# A nanobody against a Cro/C1-type HTH domain from Parapedobacter koreensis

The target is a Cro/C1-type helix-turn-helix DNA-binding domain-containing protein from Parapedobacter koreensis, and the sequence used may be just one domain of it. Its site combined a mostly helical surface with a neighbouring loop, and the binder was a 113-residue nanobody.

Target sequence: MIIIFFKSYFYGCDYRQMALKQETLTPLGYYLAKKPVSKSKLGRMTGITKDRVGNLCNNIKSKPTIEEVYLIGLAVDGTYEKLMEYLCDGIELRPESEWDVTNAKEDY

Starting nanobody: DVQLVESGGGLVQPGGSLRLSCAASESLFSYNHMAWYRQGPGEQRELVAVIRYRGKADYADSVKGRFTISRDNAKNMVYLLMSNLRPEDTAVYYCNRLGGNPWGQGTQVTVSS

Structure prediction before any mutation:
């Protein structure tokens, strides 16, 4: 039996690897897996290498740059806002009650 | 410290229901999209359901309409309500954040007559 070679597929992330290693799929990887933009087209549109995209999709320690989020959002959604909102879901400023609590420790 | 404790698994008949629970440490849970995964015998761990921090859920096609993921952000809990269970749903079920490490021990679900 010939070992089936693991290959890259049409979408921005390697969804074949997703089926085999879904446990490593980062939030960005999951987002891209649901978009109909091929891996090669994403690369042509953004200039981000296939290896870099793969790393962003499968390694939680690999964080996208602001420029990468912007470009990827434009490539897959036509706008950066949807991806940004997804990746930052649940991130909020601290409660307003804490904004005006000056540095009482520092003021002493 | 990162901690995941899955519970609620067991033996159930086809067509039955089961509710899984996951207690997660605040550092793993807060602001993260949470997910349930499962791993059948000899298989890779696969994604079953995802819930965004603000509660929007998404499901693998194989479980749509039968499973419901939910979360309680005040308690750092994630749940999976499984209905109309089938033998092919037999697996060890794990929860984690998307892209997560480490893994808990999981909880065994066995669907058998």

Residues are numbered sequentially along each chain, without an antibody numbering scheme. On the target, the site ran from Q22 through P27 to Y30 and K34, and took in I60, Y86 and the D89–G90–I91 loop. At the start, the nanobody's CDR1 and CDR2 met Y86 and that loop, its CDR3 lay by L25 and P27, and its framework covered E23 and part of Y30.

All structures and binding outcomes here were computed, and none was measured. Each mutant was made from the best design so far, called the baseline, and compared with it.

## CDR2 and the target's D89 loop

Y53->F, in CDR2, had a positive predicted effect. Both rings lay against the target's G90, and the backbone hydrogen bond to D89 was kept, so the tyrosine hydroxyl appeared dispensable. The nanobody also shifted, bringing its L47, D58 and A60 against the target's F10, which may have contributed. F53 entered the baseline.

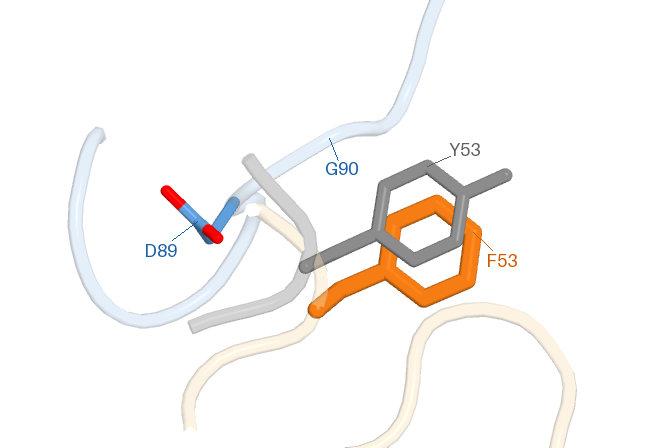
Y53->F beside target D89 and G90, with the old side chain gray, the new one orange and target residues blue, as in all the close-ups. These views use one predicted model apiece and draw its polar contacts as dashes; a bond that most other predictions lack is treated as absent in the text.

Next door, the predicted effect of R54->S was positive too. The arginine had touched the target's D89 and G90 and formed a salt bridge with E92. Serine gave up the bridge but hydrogen-bonded to D89 through both backbone and side chain. A short hydroxyl beside a carboxylate may be worth more than a flexible, exposed ion pair. Among other adjustments, the binder's F53 lost its bond to D89 and reached I91, while L47 and L98 met the target's Q22 and T26. S54 was kept.

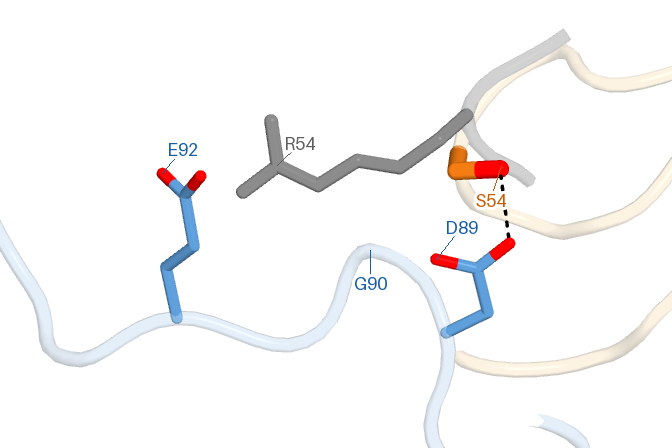
R54->S with target D89, G90 and E92.

## Around the target's I60 and Y86

R97->L, in CDR3, had a negative predicted effect. The arginine had only grazed the target's I60, whereas leucine settled against it, a natural hydrophobic pairing. Across the interface, however, the binder's F53 left I91 and S54 lost its backbone bond to D89. Those losses may have outweighed the local gain, and R97 stayed.

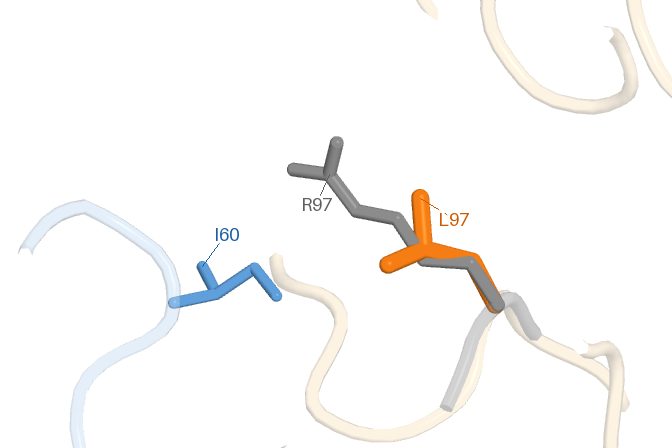
R97->L next to target I60.

For H33->W, in CDR1, the predicted effect was negative. Histidine had rested on the target's Y86 and hydrogen-bonded to its backbone. Tryptophan kept the contact and added P27, but the bond disappeared and the nanobody moved. The bicyclic ring may have been an awkward shape for this spot, and the swap was dropped.

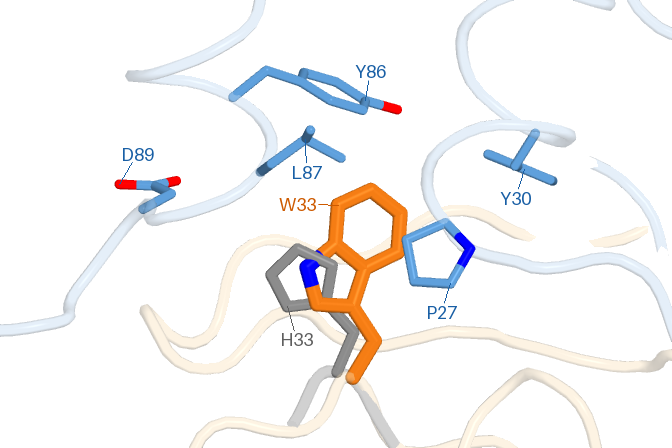
H33->W among target P27, Y30, Y86, L87 and D89.

## Between the target's D89 and Y30

K56->R, in CDR2, produced a strongly negative predicted effect. The lysine had formed a salt bridge with the target's D89, and the mutant could not be placed reliably on the target. Since the charge was unchanged, the broader guanidinium group may have fitted poorly among the residues already surrounding D89. The baseline retained K56.

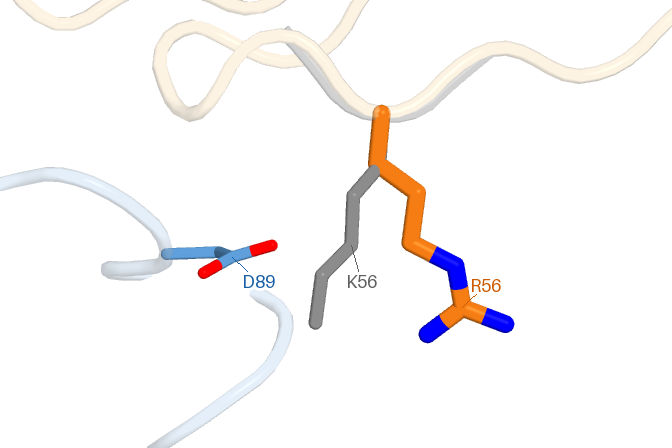
K56->R near target D89, with the mutant laid onto the baseline's pose.

H33->Y + D58->F also came out strongly negative in the prediction. The binder's H33 had been bonded to the Y86 backbone, while its D58, in CDR2, had hydrogen-bonded to the target's Y30 and paired with K34. Phenylalanine can make neither of those polar interactions, which offers one explanation. With two swaps and no dependable model of the complex, the cause could not be assigned, and the pair was discarded.

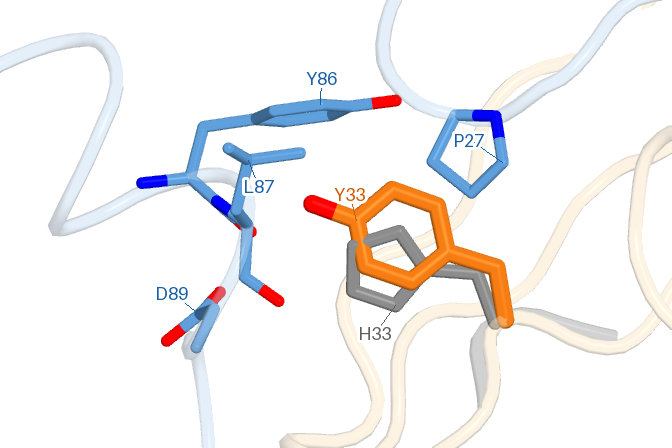
The H33->Y swap of this mutant, overlaid on the baseline's pose, with target P27, Y86, L87 and D89.

The predicted effect of V50->K, also in CDR2, was strongly negative. Valine had supplied a compact nonpolar surface against the target's Y30, and with lysine no convincing arrangement emerged. A long, charged side chain probably suited that ring poorly, especially with the target's own K34 nearby. V50 remained.

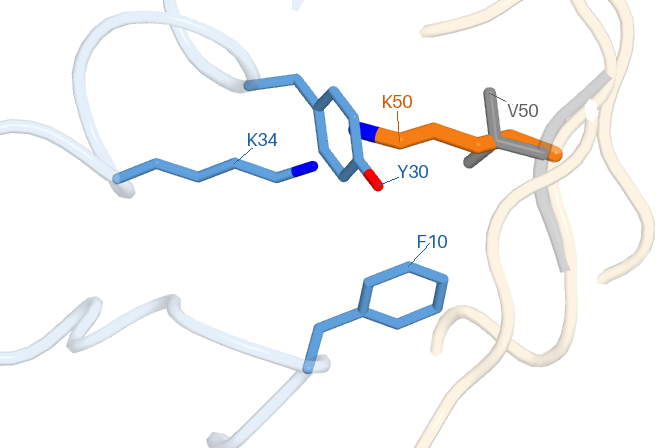
V50->K superimposed on the baseline's pose, with target F10, Y30 and K34.

With R52->S, in CDR2, the predicted effect was positive. The arginine had lain against the target's Y86 and D89 and formed a salt bridge with the latter. Serine hydrogen-bonded to D89 instead, and the nanobody shifted so that the backbones of F53 and S54 bonded to it as well. Removing the long side chain apparently let CDR2 close around the aspartate. The binder's H33 lost its bond to Y86, and L47 left Q22, but on balance S52 earned a place in the baseline.

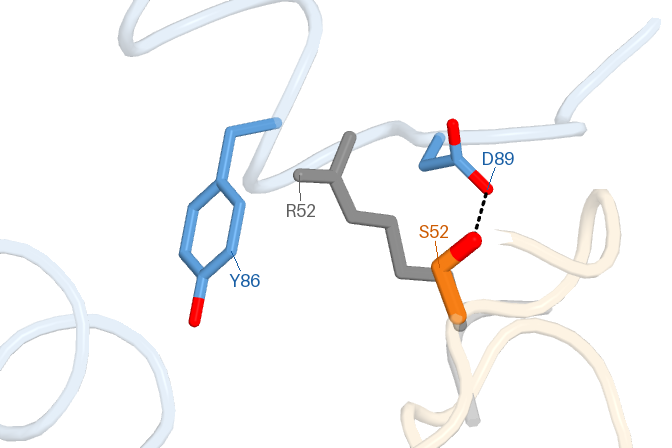
R52->S with target Y86 and D89.

## CDR3 and CDR2 along the central surface

L98->G + G100->T, both in CDR3, had a strongly negative predicted effect. The leucine had covered the target's T26, P27 and Y30, while G100 only brushed E23 and I60. The mutant gave no trustworthy complex. Glycine would strip away the leucine's hydrophobic surface, and threonine could restrict the loop's backbone, so either might have been responsible. Neither was kept.

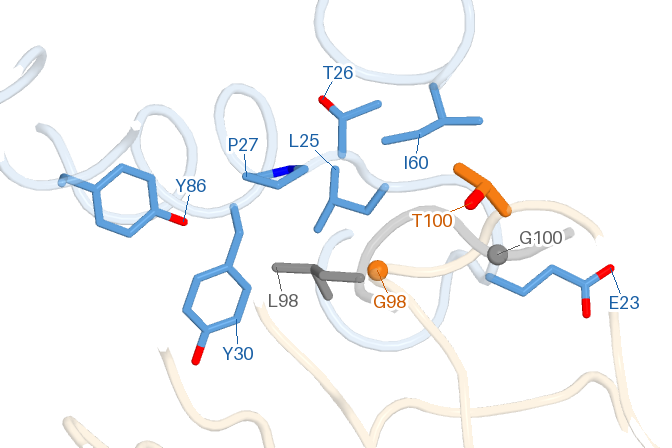
L98->G + G100->T laid onto the baseline's pose, with target E23, L25, T26, P27, Y30, I60 and Y86.

For G99->R, the predicted effect was strongly negative as well. This CDR3 glycine had made a backbone-to-backbone hydrogen bond with the target's L25, and the arginine version had no well-defined binding position. Such a bond brings two main chains close together, probably leaving little room for a side chain. G99 stayed.

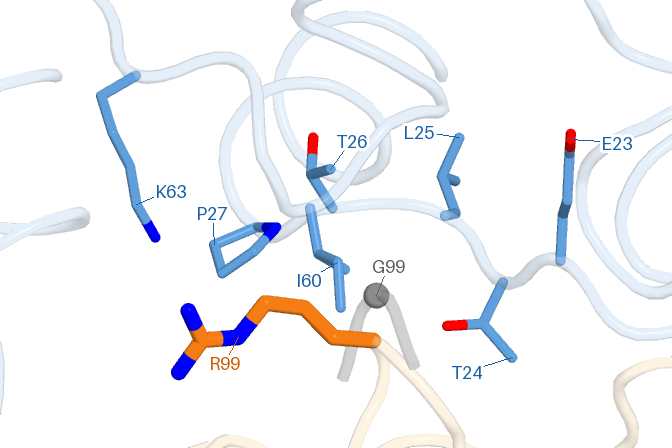
G99->R with target E23, T24, L25, T26, P27, I60 and K63.

In CDR2, S52->Y + D58->Q gave a strongly negative predicted effect. Serine had been bonded to the target's D89, and aspartate to Y30 and K34. Tyrosine would return bulk to a position that had benefited from losing it, and glutamine would remove the charge facing K34. The mutant's placement was too uncertain to distinguish these explanations, and the baseline was unchanged.

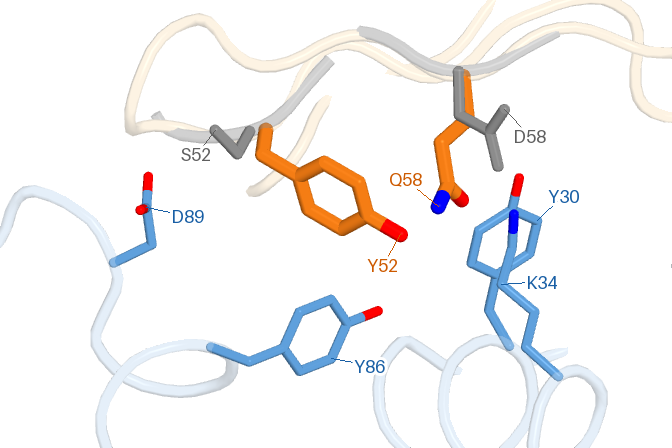
S52->Y + D58->Q overlaid on the baseline's pose, with target Y30, K34, Y86 and D89.

The predicted effect of L98->R, in CDR3, was strongly negative, again without a reliable complex. Arginine would put a charge where leucine had met the target's T26, P27 and Y30. This time position 98 changed alone, which supported the idea that the patch needs a nonpolar partner. L98 was retained.

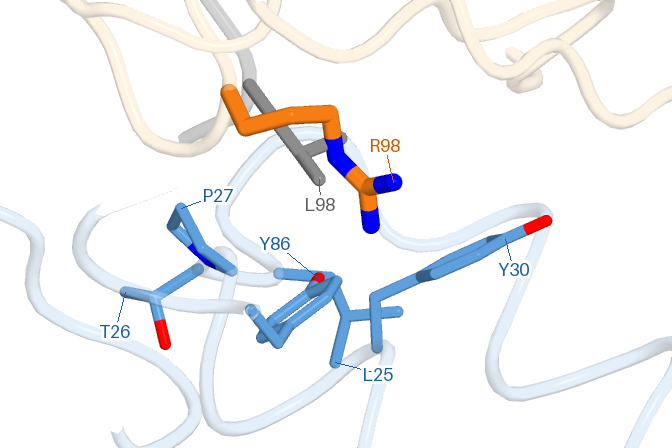
L98->R superimposed on the baseline's pose, with target L25, T26, P27, Y30 and Y86.

S54->N, in CDR2, proved strongly negative in its predicted effect. Locally little seemed amiss, as asparagine kept serine's hydrogen bonds to the target's D89 and lay closer against it. But the nanobody shifted, S52 lost its hold on D89, and K56 lost its salt bridge. New contacts from the binder's Y31 and H33, including a restored bond to Y86, did not compensate. The larger side chain seems to have displaced its neighbours from the aspartate, so S54 remained.

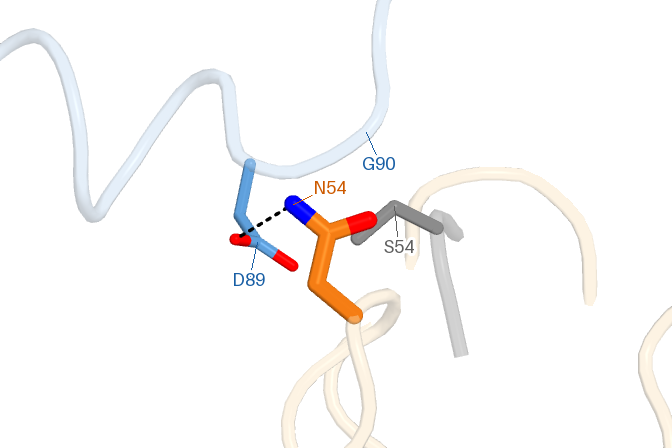
S54->N beside target D89 and G90.

Back in CDR3, G99->D had a strongly negative predicted effect and was dropped. Where glycine had bonded to the backbone of the target's L25, aspartate left the docking unresolved. With both a positive and a negative side chain faring badly, the likelier requirement was glycine's small size or backbone freedom.

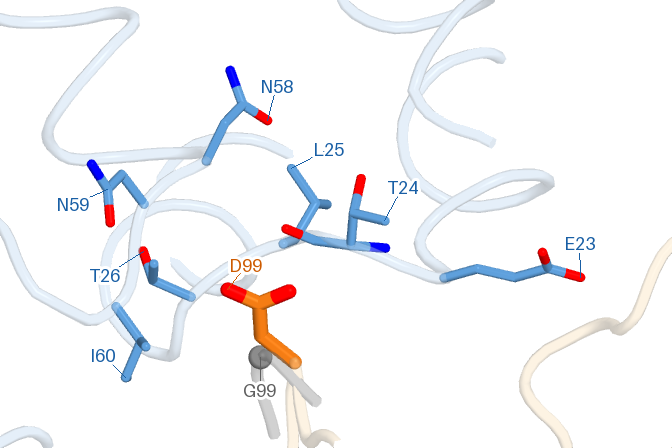
G99->D with target E23, T24, L25, T26, N58, N59 and I60.

## CDR1 along the target's Y86 to I91

Y31->L, in CDR1, had a negative predicted effect. Tyrosine and leucine both rested against the target's I91, so the contacts did not explain the difference. The broad ring may simply have covered the isoleucine better. Y31 was kept.

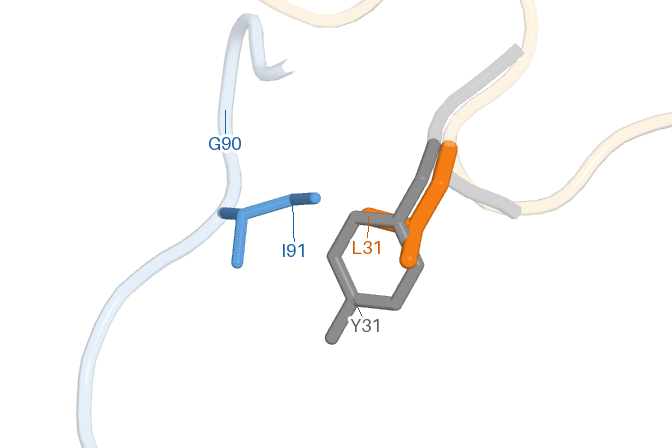
Y31->L near target G90 and I91.

For Y31->R + R97->T, the predicted effect was strongly negative. Arginine at 31 scarcely reached the target's I91, and threonine at 97 lost the contact with I60 that R97 made in this baseline. The nanobody moved, losing its Y37 contact and R45 salt bridge with the target's E23, and S52 loosened against D89. Several parts of the interface thus weakened together, and neither swap could be singled out. Both were discarded.

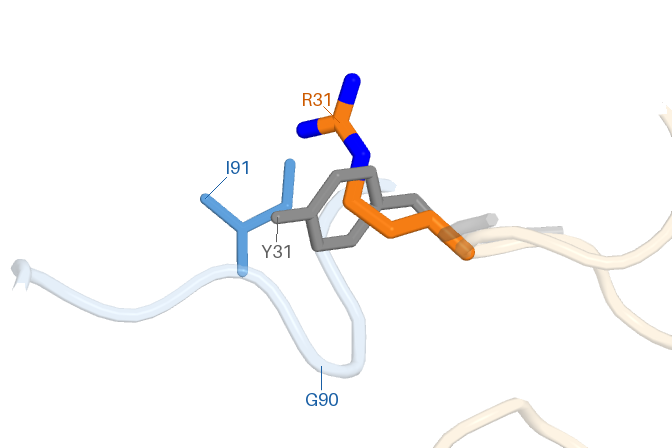
The Y31->R swap of this mutant, with target G90 and I91.

S30->K + H33->Y, both in CDR1, had a positive predicted effect. Position 30 made no lasting contact with the target as either residue. Histidine at 33 had by now only leaned on the target's Y86, whereas tyrosine spanned P27, Y86 and D89 and hydrogen-bonded to the Y86 backbone. The binder's L47 also gained a backbone bond to Q22.

The contacts made Y33 a plausible contributor, but neither swap was tested alone. H33->Y had earlier fared badly alongside D58->F, in a baseline that still held R52, so its partner or its surroundings probably mattered. Both swaps were carried forward.

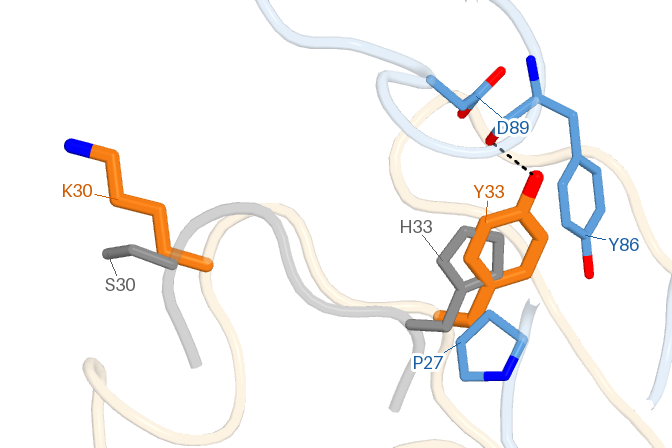
S30->K + H33->Y with target P27, Y86 and D89.

## The resulting nanobody

The best design overall carried S30->K + H33->Y + R52->S + Y53->F + R54->S. Its predicted binding was far better than that of the starting nanobody, and its interface was modelled with confidence.

Final nanobody: DVQLVESGGGLVQPGGSLRLSCAASESLFKYNYMAWYRQGPGEQRELVAVISFSGKADYADSVKGRFTISRDNAKNMVYLLMSNLRPEDTAVYYCNRLGGNPWGQGTQVTVSS

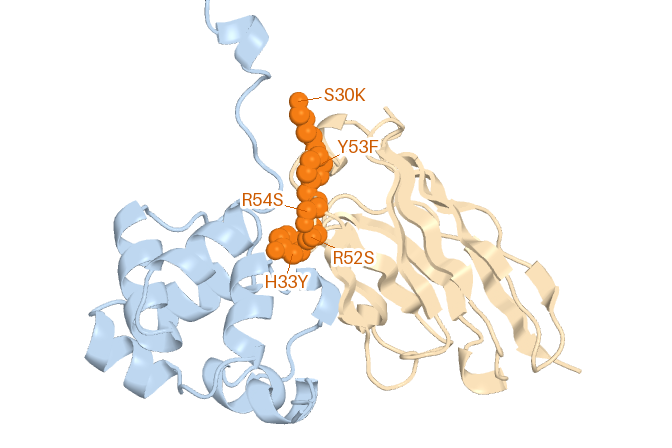
The whole final complex, with the target pale blue, the nanobody pale orange and side chains that differ from the start as orange spheres.

## What this target wants from a binder

The predictions favored surrounding the target's D89 with compact hydrogen-bonding groups: serines at binder positions 52 and 54, the backbones of 53 and 54, and lysine at 56 for the salt bridge. Aromatic rings suited the surfaces alongside, with F53 on the target's G90, Y31 on I91 and, tested only in combination, Y33 across P27 and Y86.

At the target's T26, P27 and Y30, the models favored the binder's nonpolar L98 and V50, with glycine at 99 allowing a backbone bond to L25. The binder's D58 complemented Y30 and K34, though it was never changed alone, and R97 was preferred to leucine beside I60. Framework residues Y37, R45 and W103 held the target's E23, and L47 met Q22 and Y30, but these positions were not varied.

The predictions argued against charge at 50 or 98, replacing the glycine at 99, tryptophan at 33, and larger side chains around D89, even in swaps as mild as K56->R or S54->N. An added local contact was a poor guide when the rest of the nanobody loosened its modelled hold on D89.